# An antibody Fv against a Fis family regulator

The binder covers a target surface that runs from a helix and the adjoining strand, across an acidic patch, to a loop and helix near the C-terminus. The target is a Fis family transcriptional regulator from Alteromonadales. Every structure here is a prediction, and every statement about binding is inferred from those models without any measurement.

Target sequence: MRKTDKKLDNNIRKILNEVCETALSQVEGFIWLTHQVSYDNFPETLYIMCAFEFNNDLDEAKRLKKDKLISDLICKKLAHINIKIKADKQVGFDTQQNCDSQNNGNWLQRLKLKR

Starting Fv: VH: DVQLQESGPSLVKPSQTLSLTCSVTGDSMSDIAWSWIRKFPGNRLEYMGYVINEDNKDYNPSLKSRISITRDTSKNQYYLDLNSVTTEDTATYYCANRRLRYWGQGTLVTVSA VL: DIVLTQSPATLSVTPGNSVSLSCRASQSVIHSLHWYQQKSHESPRLLIKYAALRASGIPSRFSGSGSGTDFTLSINSVETEDFGMYFCQQSFESNYTFGGGTKLEIK

The predicted pose of the binder on its target:
């Protein structure tokens, strides 16, 4: 990883940690988020996965538009550091419940598949 | 609320099969998988595995050759069978849901001649 | 297997003081790390789920932080009922593992 890529990755991580803290406090059932990126084709390769504990939590969040609240916040904060993403393609949502049922709880395996 | 209770023998001889039952009362719509955990003397915890149904279960690789976890949905019961036990299998055995939010009280099983 | 290393093994504290317990993972578990308390003759009790979320009914003096490989459980103003064993546990892989524990004892 190049020195400039490492600095950029650190800035993205700081921004996404702020989003995570906000989502933990404001969105019921949200548990964490993580990102995947390749700096060879940035920012198009940046992908943010937001995890909820149960399927019902995610369904209710979508009904109340809390998923849009999270994706809008991600886009807004990344824009402050001159990173523009397309939320409909670069922000995704998943659940621990589906990871358990479909991947035996193995997020390492599941995250490779969700891009 | 979900309540879990372990039952079975407190003493098992070496080379025999350790068999325990977990009885579940109450229910949560989100809890479809059930686990066994054990705590050795010296406070080391070991996750043993879980069961959802006959086709969806998984075991700790270190126990894979000797362990079976099964369920009887008509009785709301889950079972642990651990074959060919040695004194090193002496532990307190807990049943719990997959996410380890609800635990039984634990049952001490001693393996001794 | 993902190895969780807890430190210190024993932590002696006078009630009213604050403490921090460390859990370090051999590889990233993102936020899939949980903290349990176990007192003598009791079952483990969930304190913190997903690194930072307090479980239902857990006093606010318990808090968690960290992500990836380095995690901390903090207890502000330790009370006498807090003494006992503390374990971290990862759920990032299907084969869950636990840390070796930290014993919190009265100084």
């Amino acid at each position: 990883m190049r020195k400039t890529d490492k600095k950029l990755d650190n800035n993205i991580r700081k921004i996404l940690n702020e989003v995570c803290e906000t989502a933990l406090s404001q969105v019921e059932g949200f548990i964490w988020l993580t990102h995947q990126v390749s700096y060879d084709n940035f920012p198009e390769t940046l992908y943010i996965m937001c995890a909820f504990e149960f399927n019902n939590d995610l369904d209710e969040a979508k009904r109340l538009k809390k998923d849009k609240l999270i994706s809008d916040l991600i886009c807004k904060k990344l824009a402050h550091i001159n990173i523009k993403i397309k939320a409909d393609k670069q922000v995704g949502f998943d659940t621990q419940q589906n990871c358990d049922s479909q991947n035996n709880g193995n997020w390492l395996q599941r995250l490779k598949l969700k891009r | 609320d979900v309540q879990l209770q372990e039952s079975g023998p407190s003493l098992v001889k070496p080379s025999q099969t350790l068999s325990l039952t977990c009885s579940v009362t109450g229910d949560s719509m989100s809890d479809i998988a059930w686990s066994w955990i054990r705590k050795f003397p010296g406070n080391r915890l070991e996750y043993m595995g879980y069961v959802i149904n006959e086709d969806n279960k998984d075991y700790n690789p270190s126990l894979k050759s000797r362990i079976s976890i099964t369920r009887d949905t008509s009785k709301n019961q889950y079972y642990l069978d651990l074959n060919s036990v040695t004194t090193e299998d002496t532990a307190t055995y807990y049943c719990a849901n997959r996410r380890l939010r609800y635990w039984g009280q634990g049952t001490l099983v001693t393996v001794s001649a | 297997d993902i190895v969780l290393t807890q430190s210190p093994a024993t932590l002696s504290v006078t009630p009213g003081n604050s403490v921090s317990l460390s859990c370090r993972a051999s590889q990233s578990v993102i936020h899939s790390l949980h903290w349990y308390q176990q007192k003598s003759h009791e079952s483990p009790r969930l304190l913190i789920k997903y690194a930072a979320l307090r479980a239902s009914g857990i006093p606010s003096r318990f808090s968690g932080s960290g992500s990836g490989t380095d995690f901390t459980l903090s207890i502000n103003s330790v009370e006498t009922e807090d003494f006992g064993m503390y374990f971290c546990q990862q759920s990032f892989e299907s084969n869950y593992t636990f840390g070796g524990g930290t014993k919190l004892e009265i100084k």

Numbering is sequential along each chain and follows no antibody scheme. At the start, light-chain CDR-L1 and CDR-L2 lie against target L24, I31, W32 and T34, while light-chain F92 meets target W107, L108 and L111. Heavy-chain R99 and R101 and light-chain K49 form salt bridges with target E53, and heavy-chain Y50 and R98 hydrogen-bond to target N104. Each mutant is built on, and compared with, the best design so far, called the template.

## CDR-L1, CDR-L2 and the target strand

The first mutant combines light-chain H31G and L53I. The histidine packs on target W32, and the leucine on target L24 and I31. Predicted affinity increases greatly, and this becomes the template. Isoleucine keeps both hydrophobic contacts, glycine only grazes W32, and heavy-chain R99 loses its salt bridge to target E53. Removing the histidine may relieve crowding, or isoleucine may fit better, but the two cannot be separated.

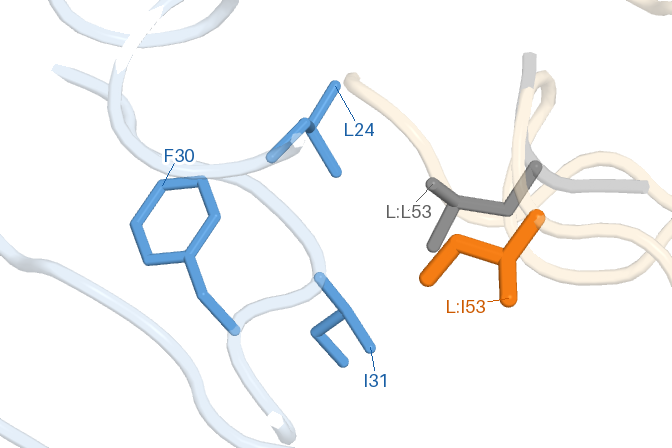
Light-chain L53I beside target L24, F30 and I31, with the old side chain gray, the new one orange and target residues blue. In every panel, a dashed line is a polar contact in that particular model; the text counts only contacts that most of the models share.

Light-chain S32W and I53M replace a serine that hydrogen-bonds to target W32 and the isoleucine on target L24 and I31. The pair is predicted to bind far more weakly. No reliable pose emerges. An indole may be too large for the serine's space, though the flexible methionine could also contribute.

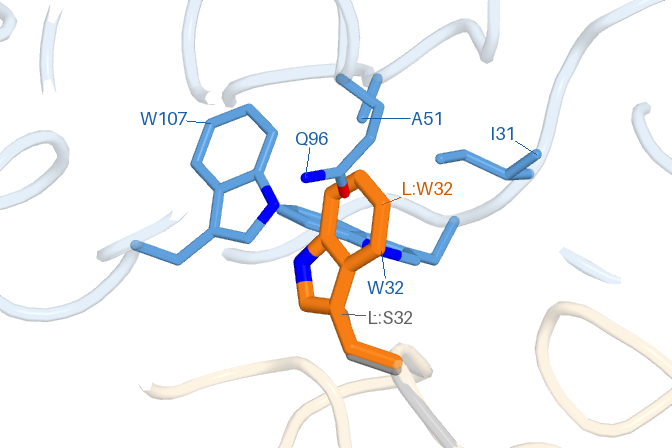
Light-chain S32W, laid onto the template's pose, with target I31, W32, A51, Q96 and W107.

Light-chain I30L alters the branching of a side chain resting on target W32 and T34. This is predicted to diminish binding sharply. Leucine touches the same residues, but light-chain F92 loses target L111. Isoleucine's shape may help seat the neighboring CDR-L3.

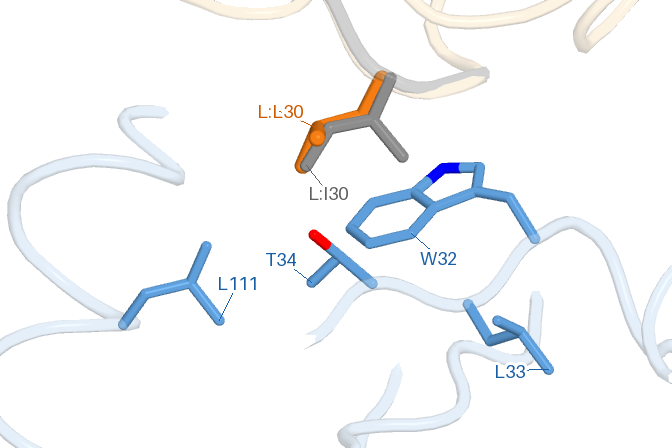
Light-chain I30L with target W32, L33, T34 and L111.

In CDR-L2, light-chain Y50T removes a ring that lies against target I31 and E53. The mutant is expected to be a much weaker binder. Its placement on the target becomes uncertain, probably because threonine is too short to cover the same surface.

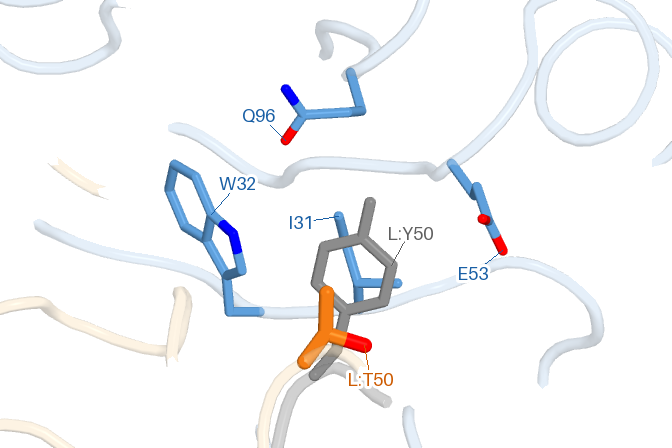
Light-chain Y50T with target I31, W32, E53 and Q96.

Light-chain Y50W enlarges that ring, alongside light-chain S91R, at a serine that skims target G105 and W107. Predicted affinity decreases. Tryptophan adds contacts with target W32 and Q96 and a hydrogen bond to E53, while arginine only brushes G105. Light-chain S32 loses its hydrogen bond and light-chain I53 leaves target I31, suggesting that the added bulk displaces neighbors.

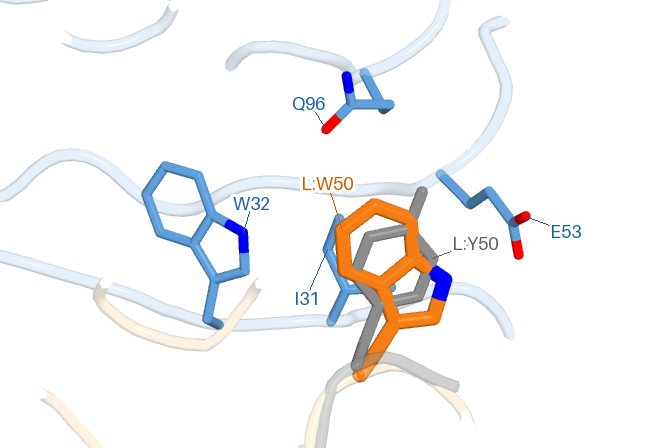
Light-chain Y50W with target I31, W32, E53 and Q96.

## CDR-L3 and its neighbors

Light-chain S94R lengthens and charges a residue that sits against target N104. It is predicted to bind more weakly. Arginine hardly reaches N104 and finds no salt bridge, and heavy-chain R99 comes away from target F54. A small side chain seems better suited to this polar loop.

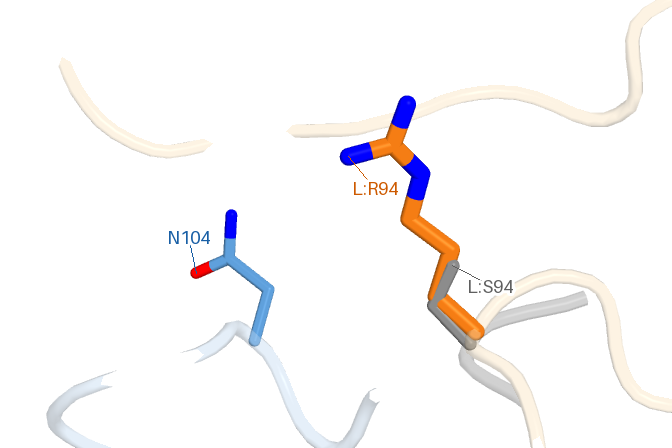
Light-chain S94R with target N104.

Next door, light-chain E93T replaces a glutamate in glancing contact with target G105, N106 and L108. The substitution is predicted to boost binding and joins the template. Threonine touches the same residues just as lightly, so the contacts leave the gain unexplained.

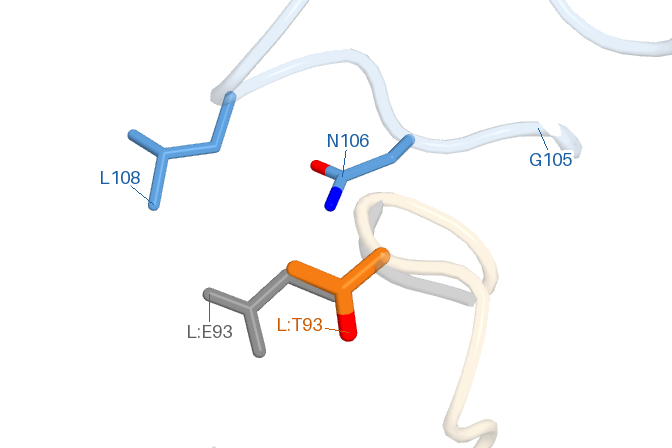
Light-chain E93T with target G105, N106 and L108.

Light-chain G31P and S94I change two small residues, one grazing target W32 and the other target N104 through N106. Predicted affinity decreases steeply. Proline packs on W32 and isoleucine on N106. Heavy-chain N56 gains a hydrogen bond to target N104 and heavy-chain R99 regains target E53, but R99 leaves F54 and light-chain S32 loses its hydrogen bond. Either a stiffer CDR-L1 or a bulkier CDR-L3 could be responsible.

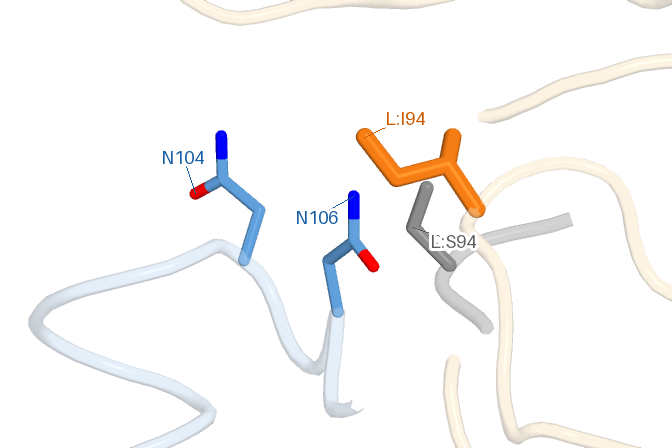
Light-chain S94I with target N104 and N106.

Light-chain Y50F takes the hydroxyl off the ring on target I31 and E53, and light-chain T93N replaces the threonine near target G105, N106 and L108. This mutant is expected to be a weaker binder. Phenylalanine keeps the ring's contacts and adds Q96, whereas asparagine no longer reaches L108. The light-chain S32 hydrogen bond and the heavy-chain R99 contact with target F54 also disappear. This pair alone cannot show which substitution matters.

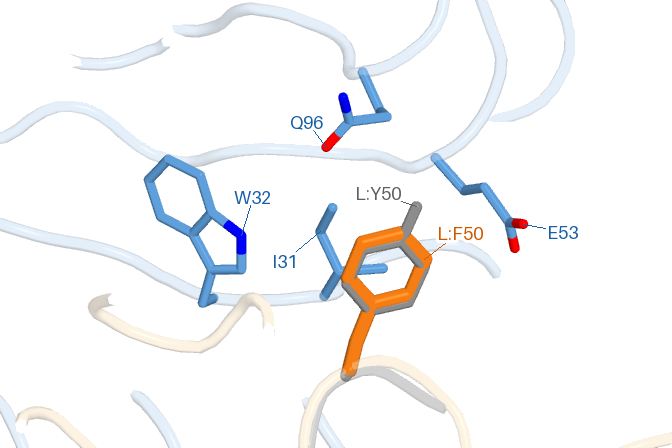
Light-chain Y50F with target I31, W32, E53 and Q96.

## The helices at either end of the site

Heavy-chain I52K comes with light-chain A52R. The isoleucine has no persistent target contact, and the alanine just reaches target L24. Predicted affinity increases, and both enter the template. Arginine packs on L24, hydrogen-bonds to N17 and forms a salt bridge with E21, while heavy-chain R99 recovers its bridge to target E53. Arginine's aliphatic stem and charged tip suit this mixed helix face and probably explain the gain, although the lysine, still without steady contact, could help indirectly.

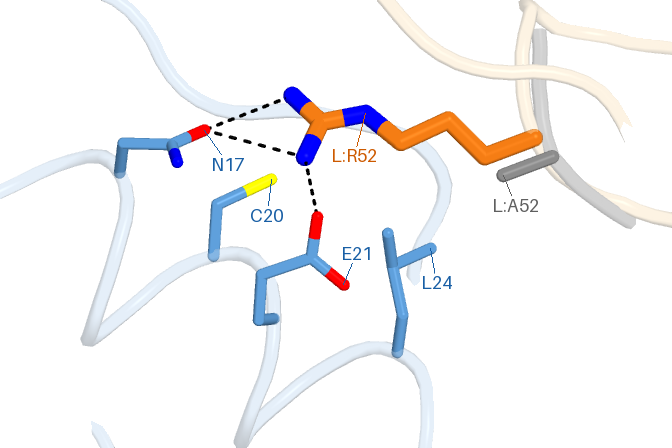
Light-chain A52R with target N17, C20, E21 and L24.

Light-chain I53F puts a ring where isoleucine meets target L24 and I31. It is paired with light-chain F92Y, at the residue that packs on target W107, L108 and L111 and makes a backbone hydrogen bond with W107. Together they are predicted to bind much more weakly. Both keep their packing partners and tyrosine adds a backbone bond to L108, but light-chain R52 loses its bond to target N17. The ring at 53 may disturb the arginine, or the hydroxyl may be unwelcome among leucines.

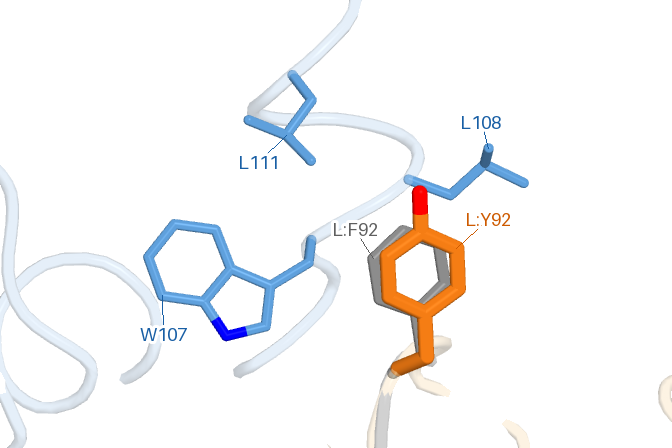
Light-chain F92Y with target W107, L108 and L111.

Light-chain R52L replaces the arginine on target N17, E21 and L24, while light-chain F92W enlarges the ring on target W107, L108 and L111. The combination is predicted to diminish binding. Leucine retains only L24. Tryptophan keeps the backbone bond but trades L108 for W32, and light-chain T93 and S94 settle closer to the target loop. Losing the arginine's polar contacts is a plausible cause, though the tryptophan may share in it.

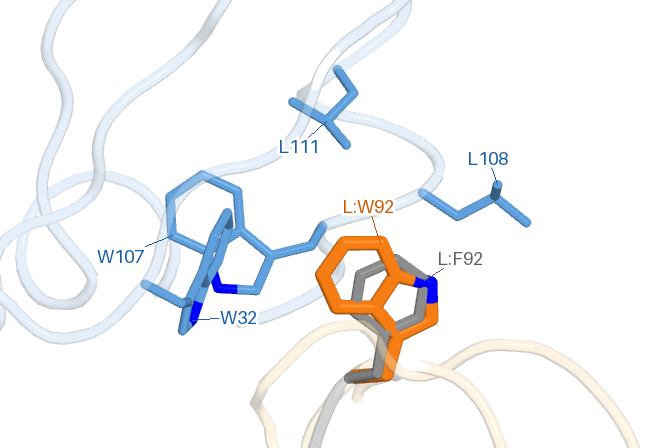
Light-chain F92W with target W32, W107, L108 and L111.

## Around target I31 and W32

Light-chain Y50W now appears alone, replacing the tyrosine on target I31 and E53. Predicted affinity is essentially unchanged, and the template stays. The indole gains Q96 and a hydrogen bond to E53, but light-chain K49 loses its E53 salt bridge and light-chain I53 loses target I31, so the effects may cancel. This points toward S91R in the earlier pairing, although the template differed.

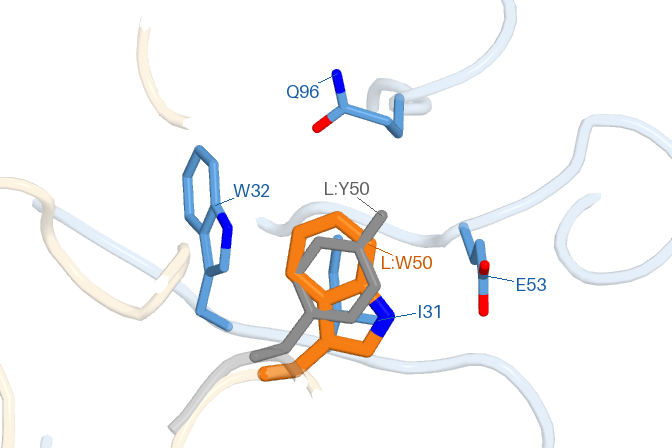
Light-chain Y50W with target I31, W32, E53 and Q96.

Light-chain G31E adds an acidic side chain where glycine skims target W32. The mutant is expected to be a weaker binder. Glutamate and light-chain Y50 both now pack on W32, while light-chain I30 loses target T34. As the histidine and proline designs hint, filling this space may push CDR-L1 out of its preferred position.

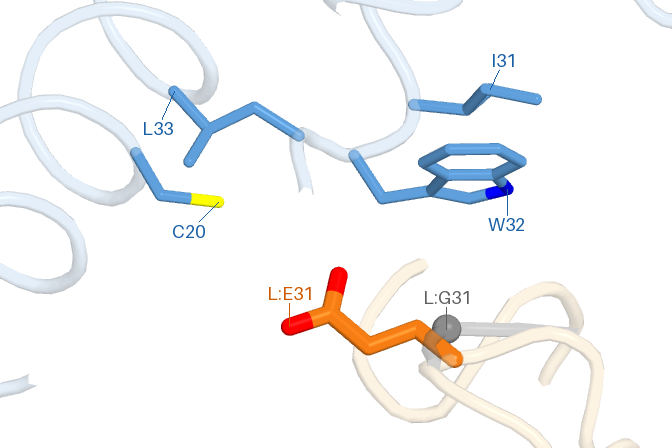
Light-chain G31E with target C20, I31, W32 and L33.

Light-chain I30L and Y50F together alter the isoleucine on target W32 and T34 and the tyrosine on target I31 and E53. Predicted affinity decreases. All those contacts persist and phenylalanine adds W32 and Q96, so contacts offer no explanation. Leucine is the likelier cause, given its earlier result alone.

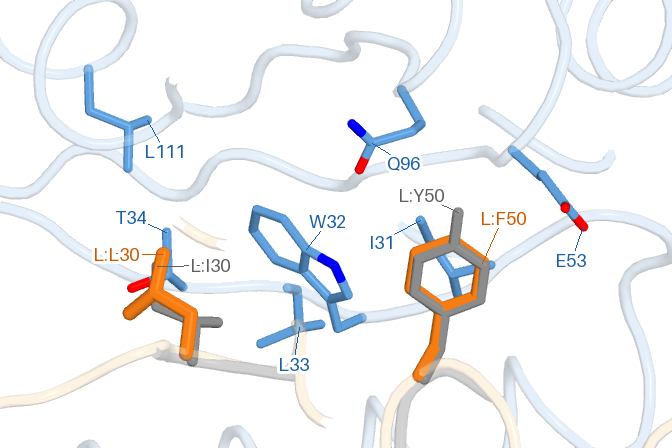
Light-chain Y50F and I30L with target I31, W32, L33, T34, E53, Q96 and L111.

Light-chain Y50F by itself removes only the hydroxyl from the ring on target I31 and E53. It is predicted to bind about as tightly as the template, which is retained. The ring keeps both contacts, and it and heavy-chain R99 pick up target Q96. The hydroxyl appears dispensable, which implicates I30L and, on an older template, T93N in the paired mutants.

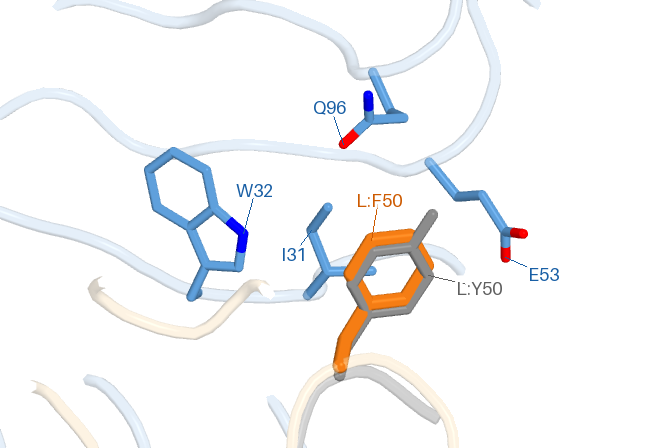
Light-chain Y50F with target I31, W32, E53 and Q96.

## What this surface wants

The best design carries light-chain H31G, A52R, L53I and E93T and heavy-chain I52K. It has a confidently modelled interface and is predicted to bind far more tightly than the starting Fv.

Final Fv: VH: DVQLQESGPSLVKPSQTLSLTCSVTGDSMSDIAWSWIRKFPGNRLEYMGYVKNEDNKDYNPSLKSRISITRDTSKNQYYLDLNSVTTEDTATYYCANRRLRYWGQGTLVTVSA VL: DIVLTQSPATLSVTPGNSVSLSCRASQSVIGSLHWYQQKSHESPRLLIKYARIRASGIPSRFSGSGSGTDFTLSINSVETEDFGMYFCQQSFTSNYTFGGGTKLEIK

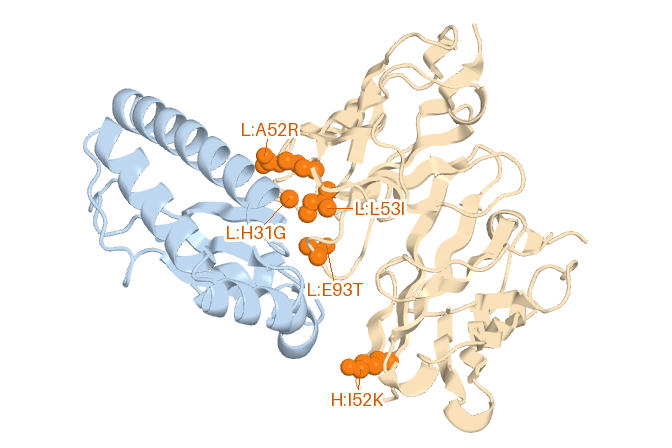
The final complex, with the target pale blue, the binder pale orange and side chains that differ from the start as orange spheres.

The predictions favor a closely fitted hydrophobic center on the light chain: isoleucine at 30 against target W32 and T34, and an aromatic at 50 against target I31 and E53, where tyrosine, phenylalanine and tryptophan do about equally well. Light-chain I53 on target L24 and I31 and light-chain F92 on target W107, L108 and L111 are worth keeping, though their replacements appear only in pairs.

Around that center, the models favor basic side chains that reach a partner: light-chain R52 for target N17 and E21, light-chain K49 and heavy-chain R99 for target E53, and R99 also for D100. Heavy-chain R98 holds the backbone of target N104. On the light chain, they prefer glycine at 31, threonine at 93 and serine at 94, and less certainly serine at 32 and 91. Avoid leucine at 30, a short side chain at 50 and extra bulk at those small positions, even when it adds contacts.